Engineer: The target is a bacterial N-acetyltransferase: MSFNVRLGEIKDMQAVFNLITELAVFEKEPDAVDISVADLVQDGFSEHPKFKVFVAEQEQIIIGIALFYERFSTWKGRTIHLEDLIVTKSKQKIGAGKALYAAVLKYAHAHDFNRVAWEVIDWNTNAIDFYKSTGATYLNDWSVIQMNKENLAKFIQEN

The starting minibinder is: GYTIKELEKIVKEDLDAFLKLLKEAIEELYESMPGPTEEDKKILEEAYEEIEKYLREKNDVDEAIAVYVAAKDGAKNAIEFKEFVESTIKDAQ

Here is the predicted structure of the unmutated complex.
């Protein structure tokens, strides 16, 4: 109730980083975050920003984020990919997560994007149920495939 | 420009050399601003003094690099840079 949602500024990037890390821990990947605050500053606030982030702020403390970026789709053209949506554990259930989610959807609508898409880890059934309740379509017939840096280098070396 | 890995090495090996690079990046920020004022210059000088003092006391590598990148690429004006420096020092404590 006593929070506001606004576009994140460069001064918020340490808090954004901390929440990205908290989400990784929640998703059972505590060592997955390889980027730094410097990376967030460079990629989010240089001449050609690669992402935007909404922050939820309560009493001058950042309690949640929704980080997103434009992705080109050969089916839909201009789309938004929602990369991170998290509210810190102690501040959940006051509506900040829904407000951040809504801010991204409102942004996409206002700027004429043709889709907002994201990924959710399969055991997070509470989040999945929430997204479905808002009208999002759960797609369970596509898989994410990744080539990590080590195996990429190995493939290039061998081919 | 310097990569993040190159900056990491410089901060670890020679803080004075890093601080000189940071001061140069801040001067470049000032010169890149449309219509910069004497107040803008004062804001940037105060921000530099704050981060210099902090780094000499604690030599936090990640914070040093983040402040350099903010000066070089991230901040668009003196106020944004000063706010970033202040948030960096506050969050580190």

All structures and binding outcomes here are computed, not measured.

In the first trial, is the binder's Phe84Tyr variant worth pursuing? Phe84, in helix 5, rests against target Ile10, Val37 and Val41.

Analyst: No, it is predicted to bind far worse, with no reliable bound arrangement. This hydrophobic patch probably accommodates the added hydroxyl poorly. The starting design remains our template, the best so far.

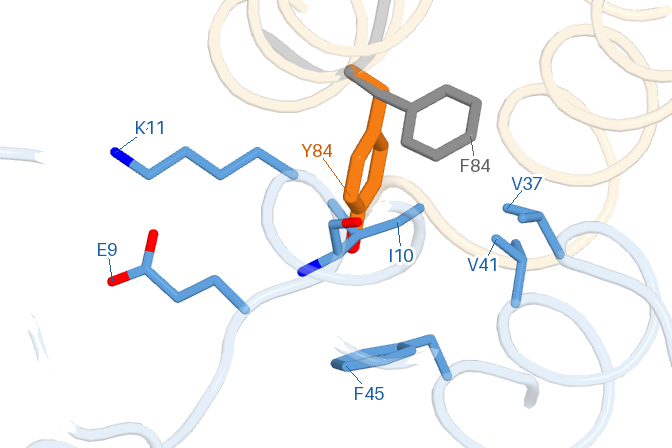
Phe84Tyr laid onto the template's pose, with the old side chain gray, the new one orange, and target Glu9, Ile10, Lys11, Val37, Val41 and Phe45 blue. These views use one predicted model apiece and draw its polar contacts as dashes; some don't hold up in repeat predictions, and the text doesn't count them.

Engineer: Is binding worse or better with Ala70Met and Glu83Asp? Ala70 in helix 4 grazes target Ile10 and Val41; Glu83 in helix 5 meets target Lys11, near Glu9.

Analyst: Far worse, by prediction, and no dependable complex emerges. Methionine may crowd the patch, and aspartate keeps a negative charge near target Glu9, but their effects can't be separated.

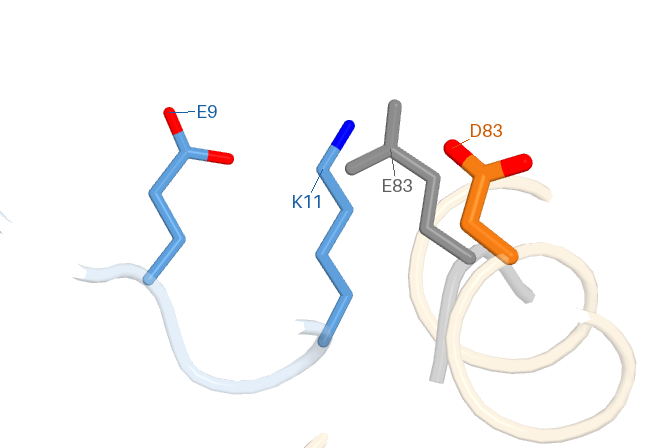
Glu83Asp with target Glu9 and Lys11.

Engineer: Good or bad for binding: Asp91Glu? Asp91, in helix 5, lies against target Gln14.

Analyst: Neither; predicted binding is about the same, so the template stays. Glutamate still meets target Gln14, and its extra length apparently adds little.

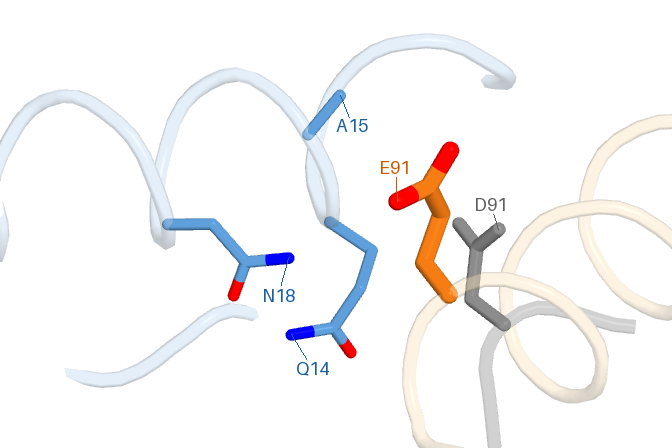
Asp91Glu with target Gln14, Ala15 and Asn18.

Engineer: Binder Gly74, in helix 4, skims target Ile10, Val41 and Phe45. After Gly74Phe, does the design bind more or less avidly?

Analyst: Far less avidly, the prediction suggests. Its placement becomes uncertain, probably because a ring doesn't fit where the helix passes close to the target.

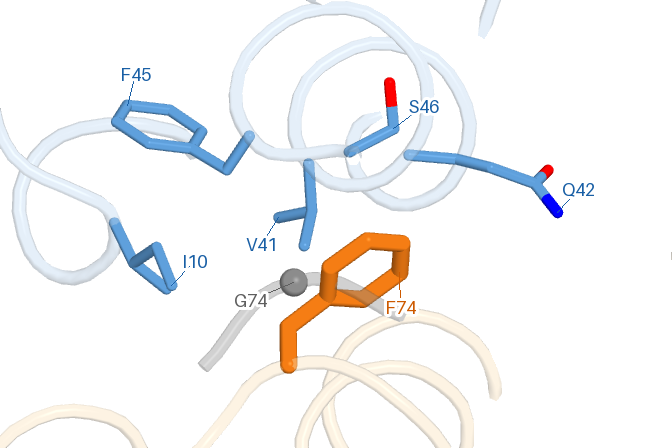
Gly74Phe with target Ile10, Val41, Gln42, Phe45 and Ser46.

Engineer: Would you keep or drop Glu83Gln? It replaces the glutamate that touches target Lys11 near Glu9.

Analyst: Keep it; predicted binding improves, and this becomes the template. Gln83 retains the contact with target Lys11, and binder Ala92 now reaches target Gln14. Similar in size but neutral, glutamine likely relieves repulsion from target Glu9.

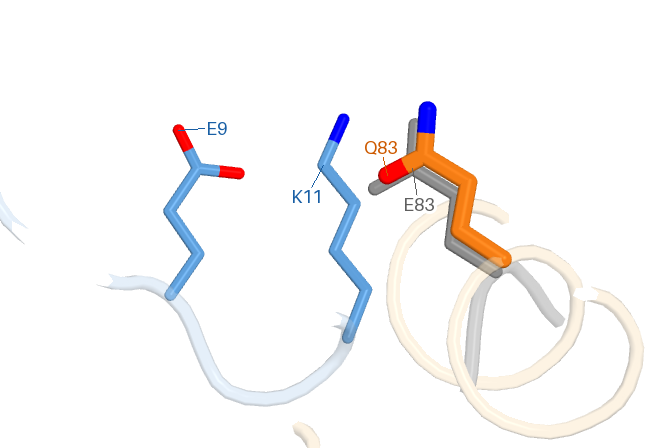
Glu83Gln with target Glu9 and Lys11.

Engineer: Is Ala66Gly with Asp91Leu worth pursuing? Ala66 in helix 4 touches target Val37. Asp91 now meets target Gln14 and Ala15, and its backbone hydrogen-bonds to target Asn18.

Analyst: No, modelled binding is far worse, without a credible docking position. Glycine may loosen the helix and lose packing, while leucine may suit its largely polar neighbors poorly. Either could be responsible.

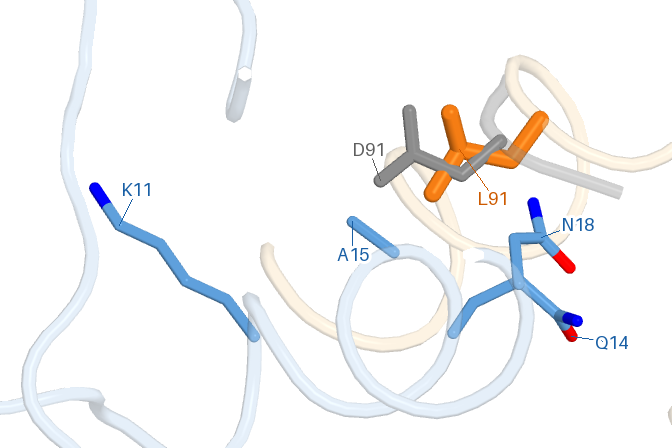
Asp91Leu with target Lys11, Gln14, Ala15 and Asn18.

Engineer: On this template, is binding worse or better with Phe84Tyr? Phe84 still covers target Ile10, Val37 and Val41.

Analyst: Far worse in the prediction, again without a settled complex. Having glutamine at binder position 83 apparently does not make the hydroxyl tolerable.

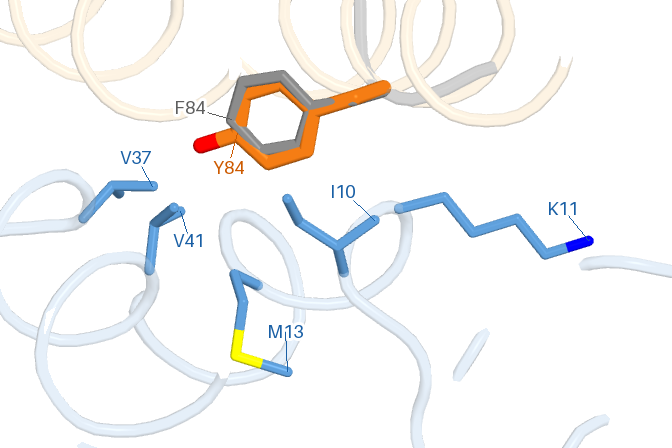
Phe84Tyr laid onto the template's pose, with target Ile10, Lys11, Met13, Val37 and Val41.

Engineer: Good or bad: Asp73Glu with Asp91Gln? Asp73 in helix 4 brushes target Gln42, Phe45 and Ser46, while Asp91 engages target Gln14, Ala15 and Asn18.

Analyst: Bad for predicted binding. Binder Glu73 gains a hydrogen bond to target Gln42, but binder Gln91 keeps only target Gln14. The binder's Ser87 and Ala92 also lose their packing against target Lys11 and Gln14, respectively. Losses along helix 5 seem to outweigh the new bond, though neither substitution is isolated.

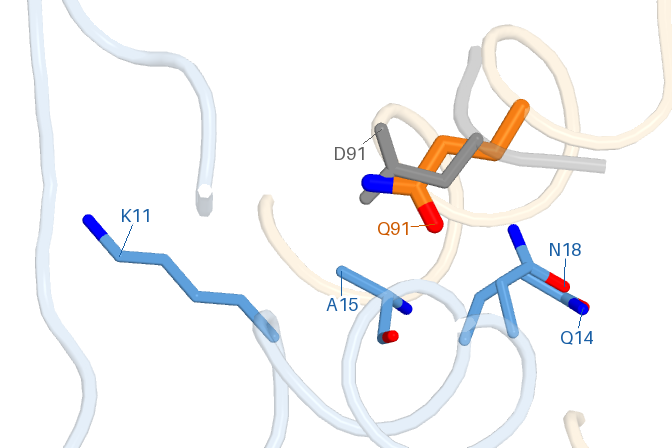
Asp91Gln with target Lys11, Gln14, Ala15 and Asn18.

Engineer: After Phe84Val, replacing the ring against target Ile10, Val37 and Val41, does the design bind more or less avidly?

Analyst: Far less avidly, as computed, and no clear binding mode remains. Hydrophobicity alone seems insufficient: valine probably cannot fill the space the ring occupies.

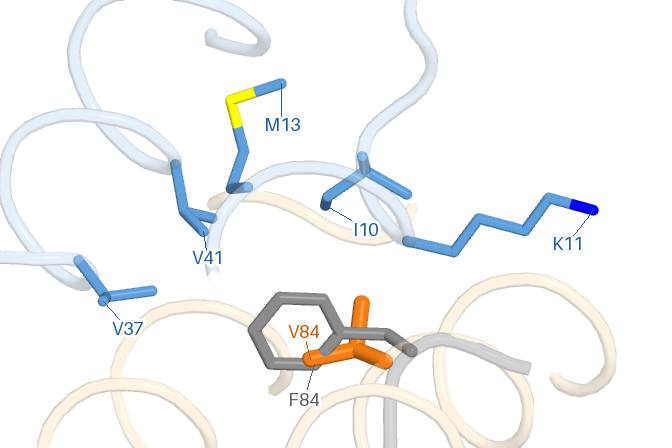
Phe84Val with target Ile10, Lys11, Met13, Val37 and Val41.

Engineer: Would you keep or drop Glu63Ser with Val69Trp, both in helix 4? Glu63 grazes target Gln14; Val69 nestles against target Ala38, Val41 and Gln42.

Analyst: Drop it; predicted binding suffers greatly, and the binder can't be placed reliably. Tryptophan may be too bulky for valine's space, although the serine could contribute.

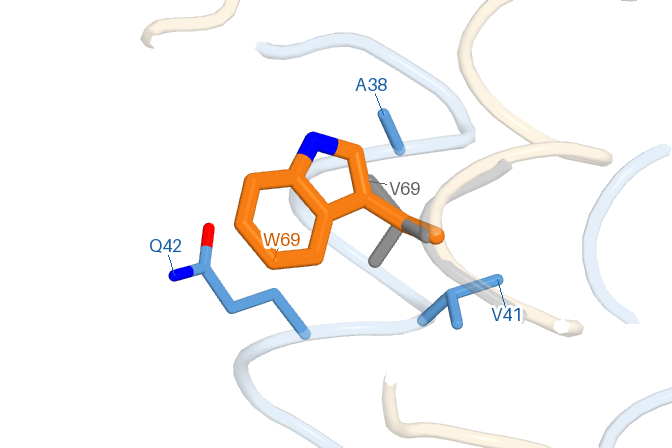
Val69Trp with target Ala38, Val41 and Gln42.

Engineer: Is Asp60Asn worth pursuing? Asp60 sits in a binder loop without consistent target contact.

Analyst: Yes, it is predicted to bind better and becomes the template. Asn60 makes no lasting contact either, so contacts don't explain the gain. Removing a negative charge might help near this acidic target.

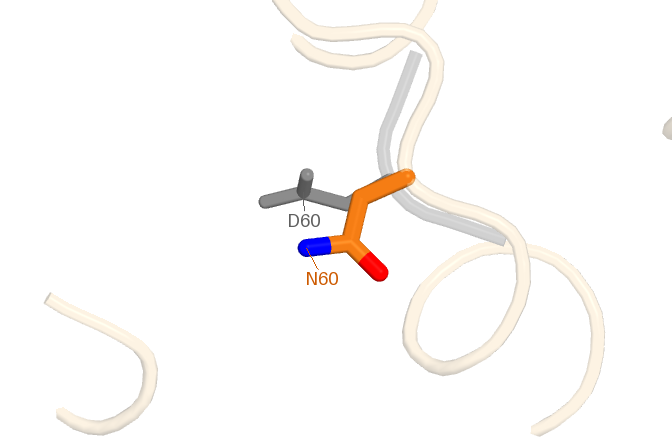
Asp60Asn, with no target residue close enough to draw.

Engineer: Is binding worse or better with Ala92Ser? Ala92, at the end of helix 5, touches target Gln14.

Analyst: Worse, as modelled. Ser92 has no stable contact. Binder Glu80 also loses target Ile10, binder Phe84 loses target Lys11, and binder Asp91 loses its backbone bond to target Asn18. Serine favors helices less than alanine and may unsettle helix 5 in this template.

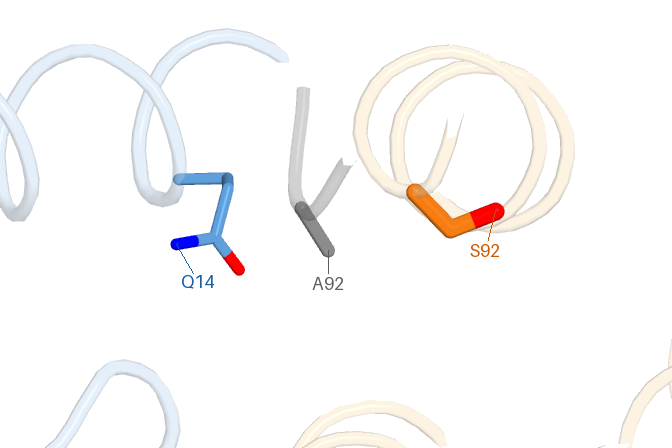
Ala92Ser with target Gln14.

Engineer: Good or bad: Glu50Ile with Ile65Val? Glu50 in helix 3 has no regular target contact, and Ile65 in helix 4 just reaches target Ala38.

Analyst: Good, by prediction, and both enter the template. Ile50 still has no regular contact and Val65 still only brushes target Ala38. The contacts explain neither the gain nor which substitution supplies it.

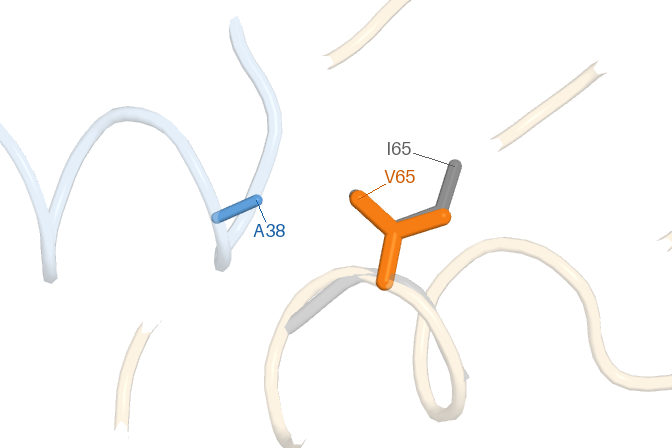
Ile65Val with target Ala38.

Engineer: After Glu63Val with Ala92Ser, does the design bind more or less avidly? Glu63 grazes target Gln14, and Ala92 rests against it.

Analyst: More avidly, the prediction suggests, so both carry forward. Val63 still grazes target Gln14, and this time Ser92 holds its contact there. Removing the charge at 63 may help, since serine alone did worse earlier. But the template has also changed, so the credit belongs to the pair.

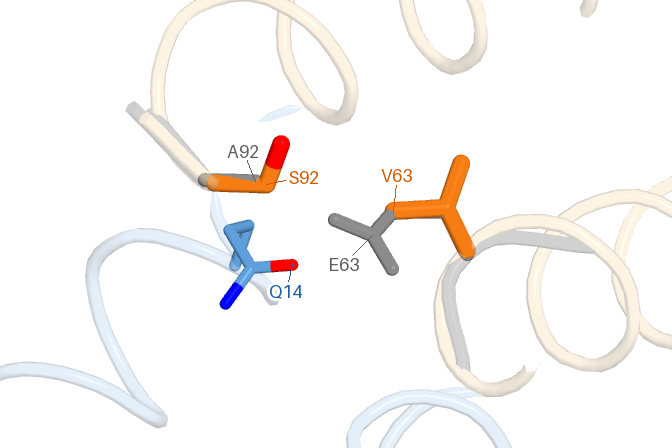
Ala92Ser and Glu63Val with target Gln14.

Engineer: Would you keep or drop Asp73Tyr with Phe84Asp? Asp73 skims target Gln42, Phe45 and Ser46; Phe84 lies on target Ile10 and Val41.

Analyst: Drop it; computed binding falls sharply, leaving no trustworthy complex. Burying a charge against a hydrophobic patch is probably costly, consistent with the other Phe84 replacements, though the tyrosine's share is unknown.

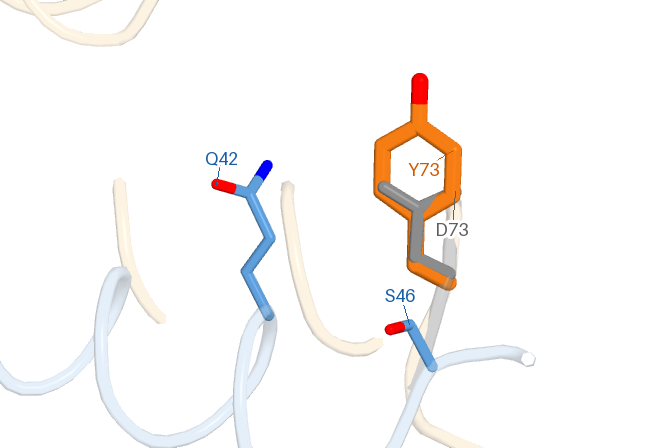
Asp73Tyr laid onto the template's pose, with target Gln42 and Ser46.

Engineer: Is Gly74Lys worth pursuing? Gly74 still makes only glancing contact with target Ile10, Val41 and Phe45.

Analyst: No, it is expected to bind far worse. Lysine reaches target Val41, Gln42, Phe45 and Ser46, but binder Val69 loses target Ala38. As with phenylalanine, the bulk probably prevents helix 4 from seating closely, despite the new contacts.

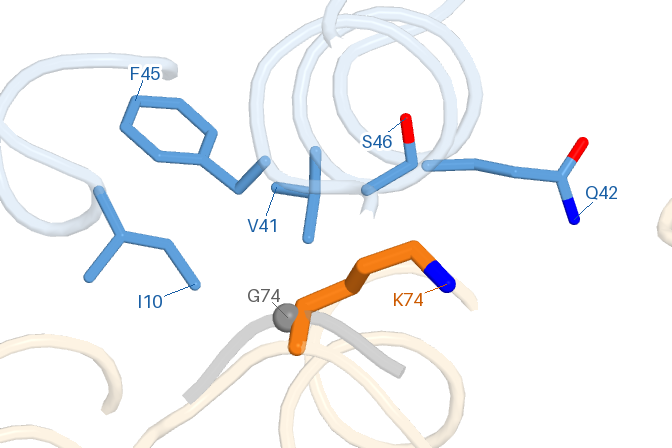
Gly74Lys with target Ile10, Val41, Gln42, Phe45 and Ser46.

Engineer: Is binding worse or better with Ala66Ile? Ala66 sits against target Val37 and Ala38.

Analyst: Far worse, by prediction, with no convincing bound arrangement. The larger, branched side chain likely overfills a space suited to a methyl group.

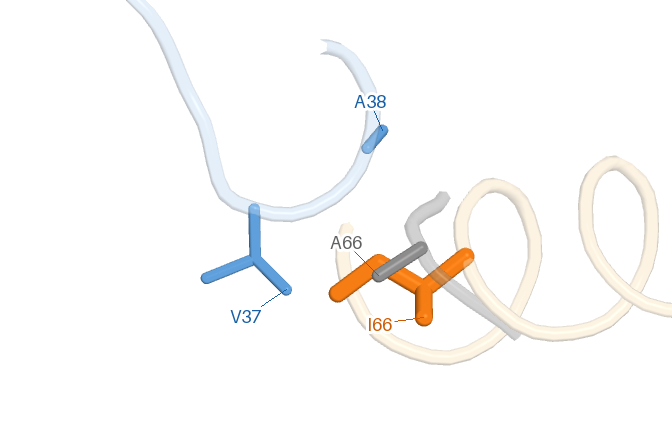
Ala66Ile with target Val37 and Ala38.

Engineer: Which design comes out best overall?

Analyst: The one carrying Glu50Ile, Asp60Asn, Glu63Val, Ile65Val, Glu83Gln and Ala92Ser. It is predicted to bind far better than the start, with a confidently modelled interface. Its sequence is: GYTIKELEKIVKEDLDAFLKLLKEAIEELYESMPGPTEEDKKILEEAYEIIEKYLREKNNVDVAVAVYVAAKDGAKNAIEFKQFVESTIKDSQ

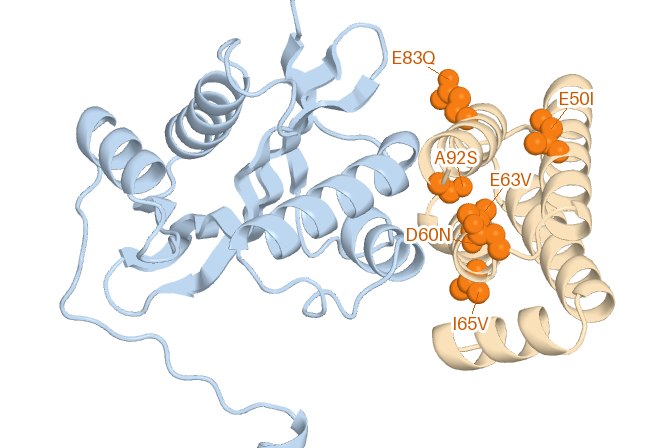
The final complex, with the target pale blue, the binder pale orange, and side chains that differ from the start as orange spheres.

Engineer: What does this target want from a binder?

Analyst: The predictions favor a close fit by binder helices 4 and 5. Binder Phe84 covers target Ile10 and Val41, and neither tyrosine nor valine can stand in for it. Helix 4 does best with compact residues: Ala66 against target Val37 and Ala38, Val69 against target Ala38, Val41 and Gln42, and glycine at 74. From helix 1, binder Ile4 adds contact with target Ala38 and Asp39, though it is never varied.

Along the rest of helix 5, the favored design is largely polar. Neutral Gln83 meets target Lys11, and binder Ser87 hydrogen-bonds to that lysine's backbone. Binder Glu80 touches target Ile10, while binder Thr88, Asp91 and Ser92 gather around target Gln14, with Asp91's backbone bonded to target Asn18.

Every predicted improvement removes an acidic binder residue, at 50, 60, 63 or 83. That suggests less negative charge helps, although only the substitutions at 60 and 83 are isolated, and variants removing Asp91 fare worse. The predictions argue against bulk at binder positions 66 and 74, and possibly 69 and 70, against a smaller or more polar residue at 84, and against a negative charge beside target Glu9.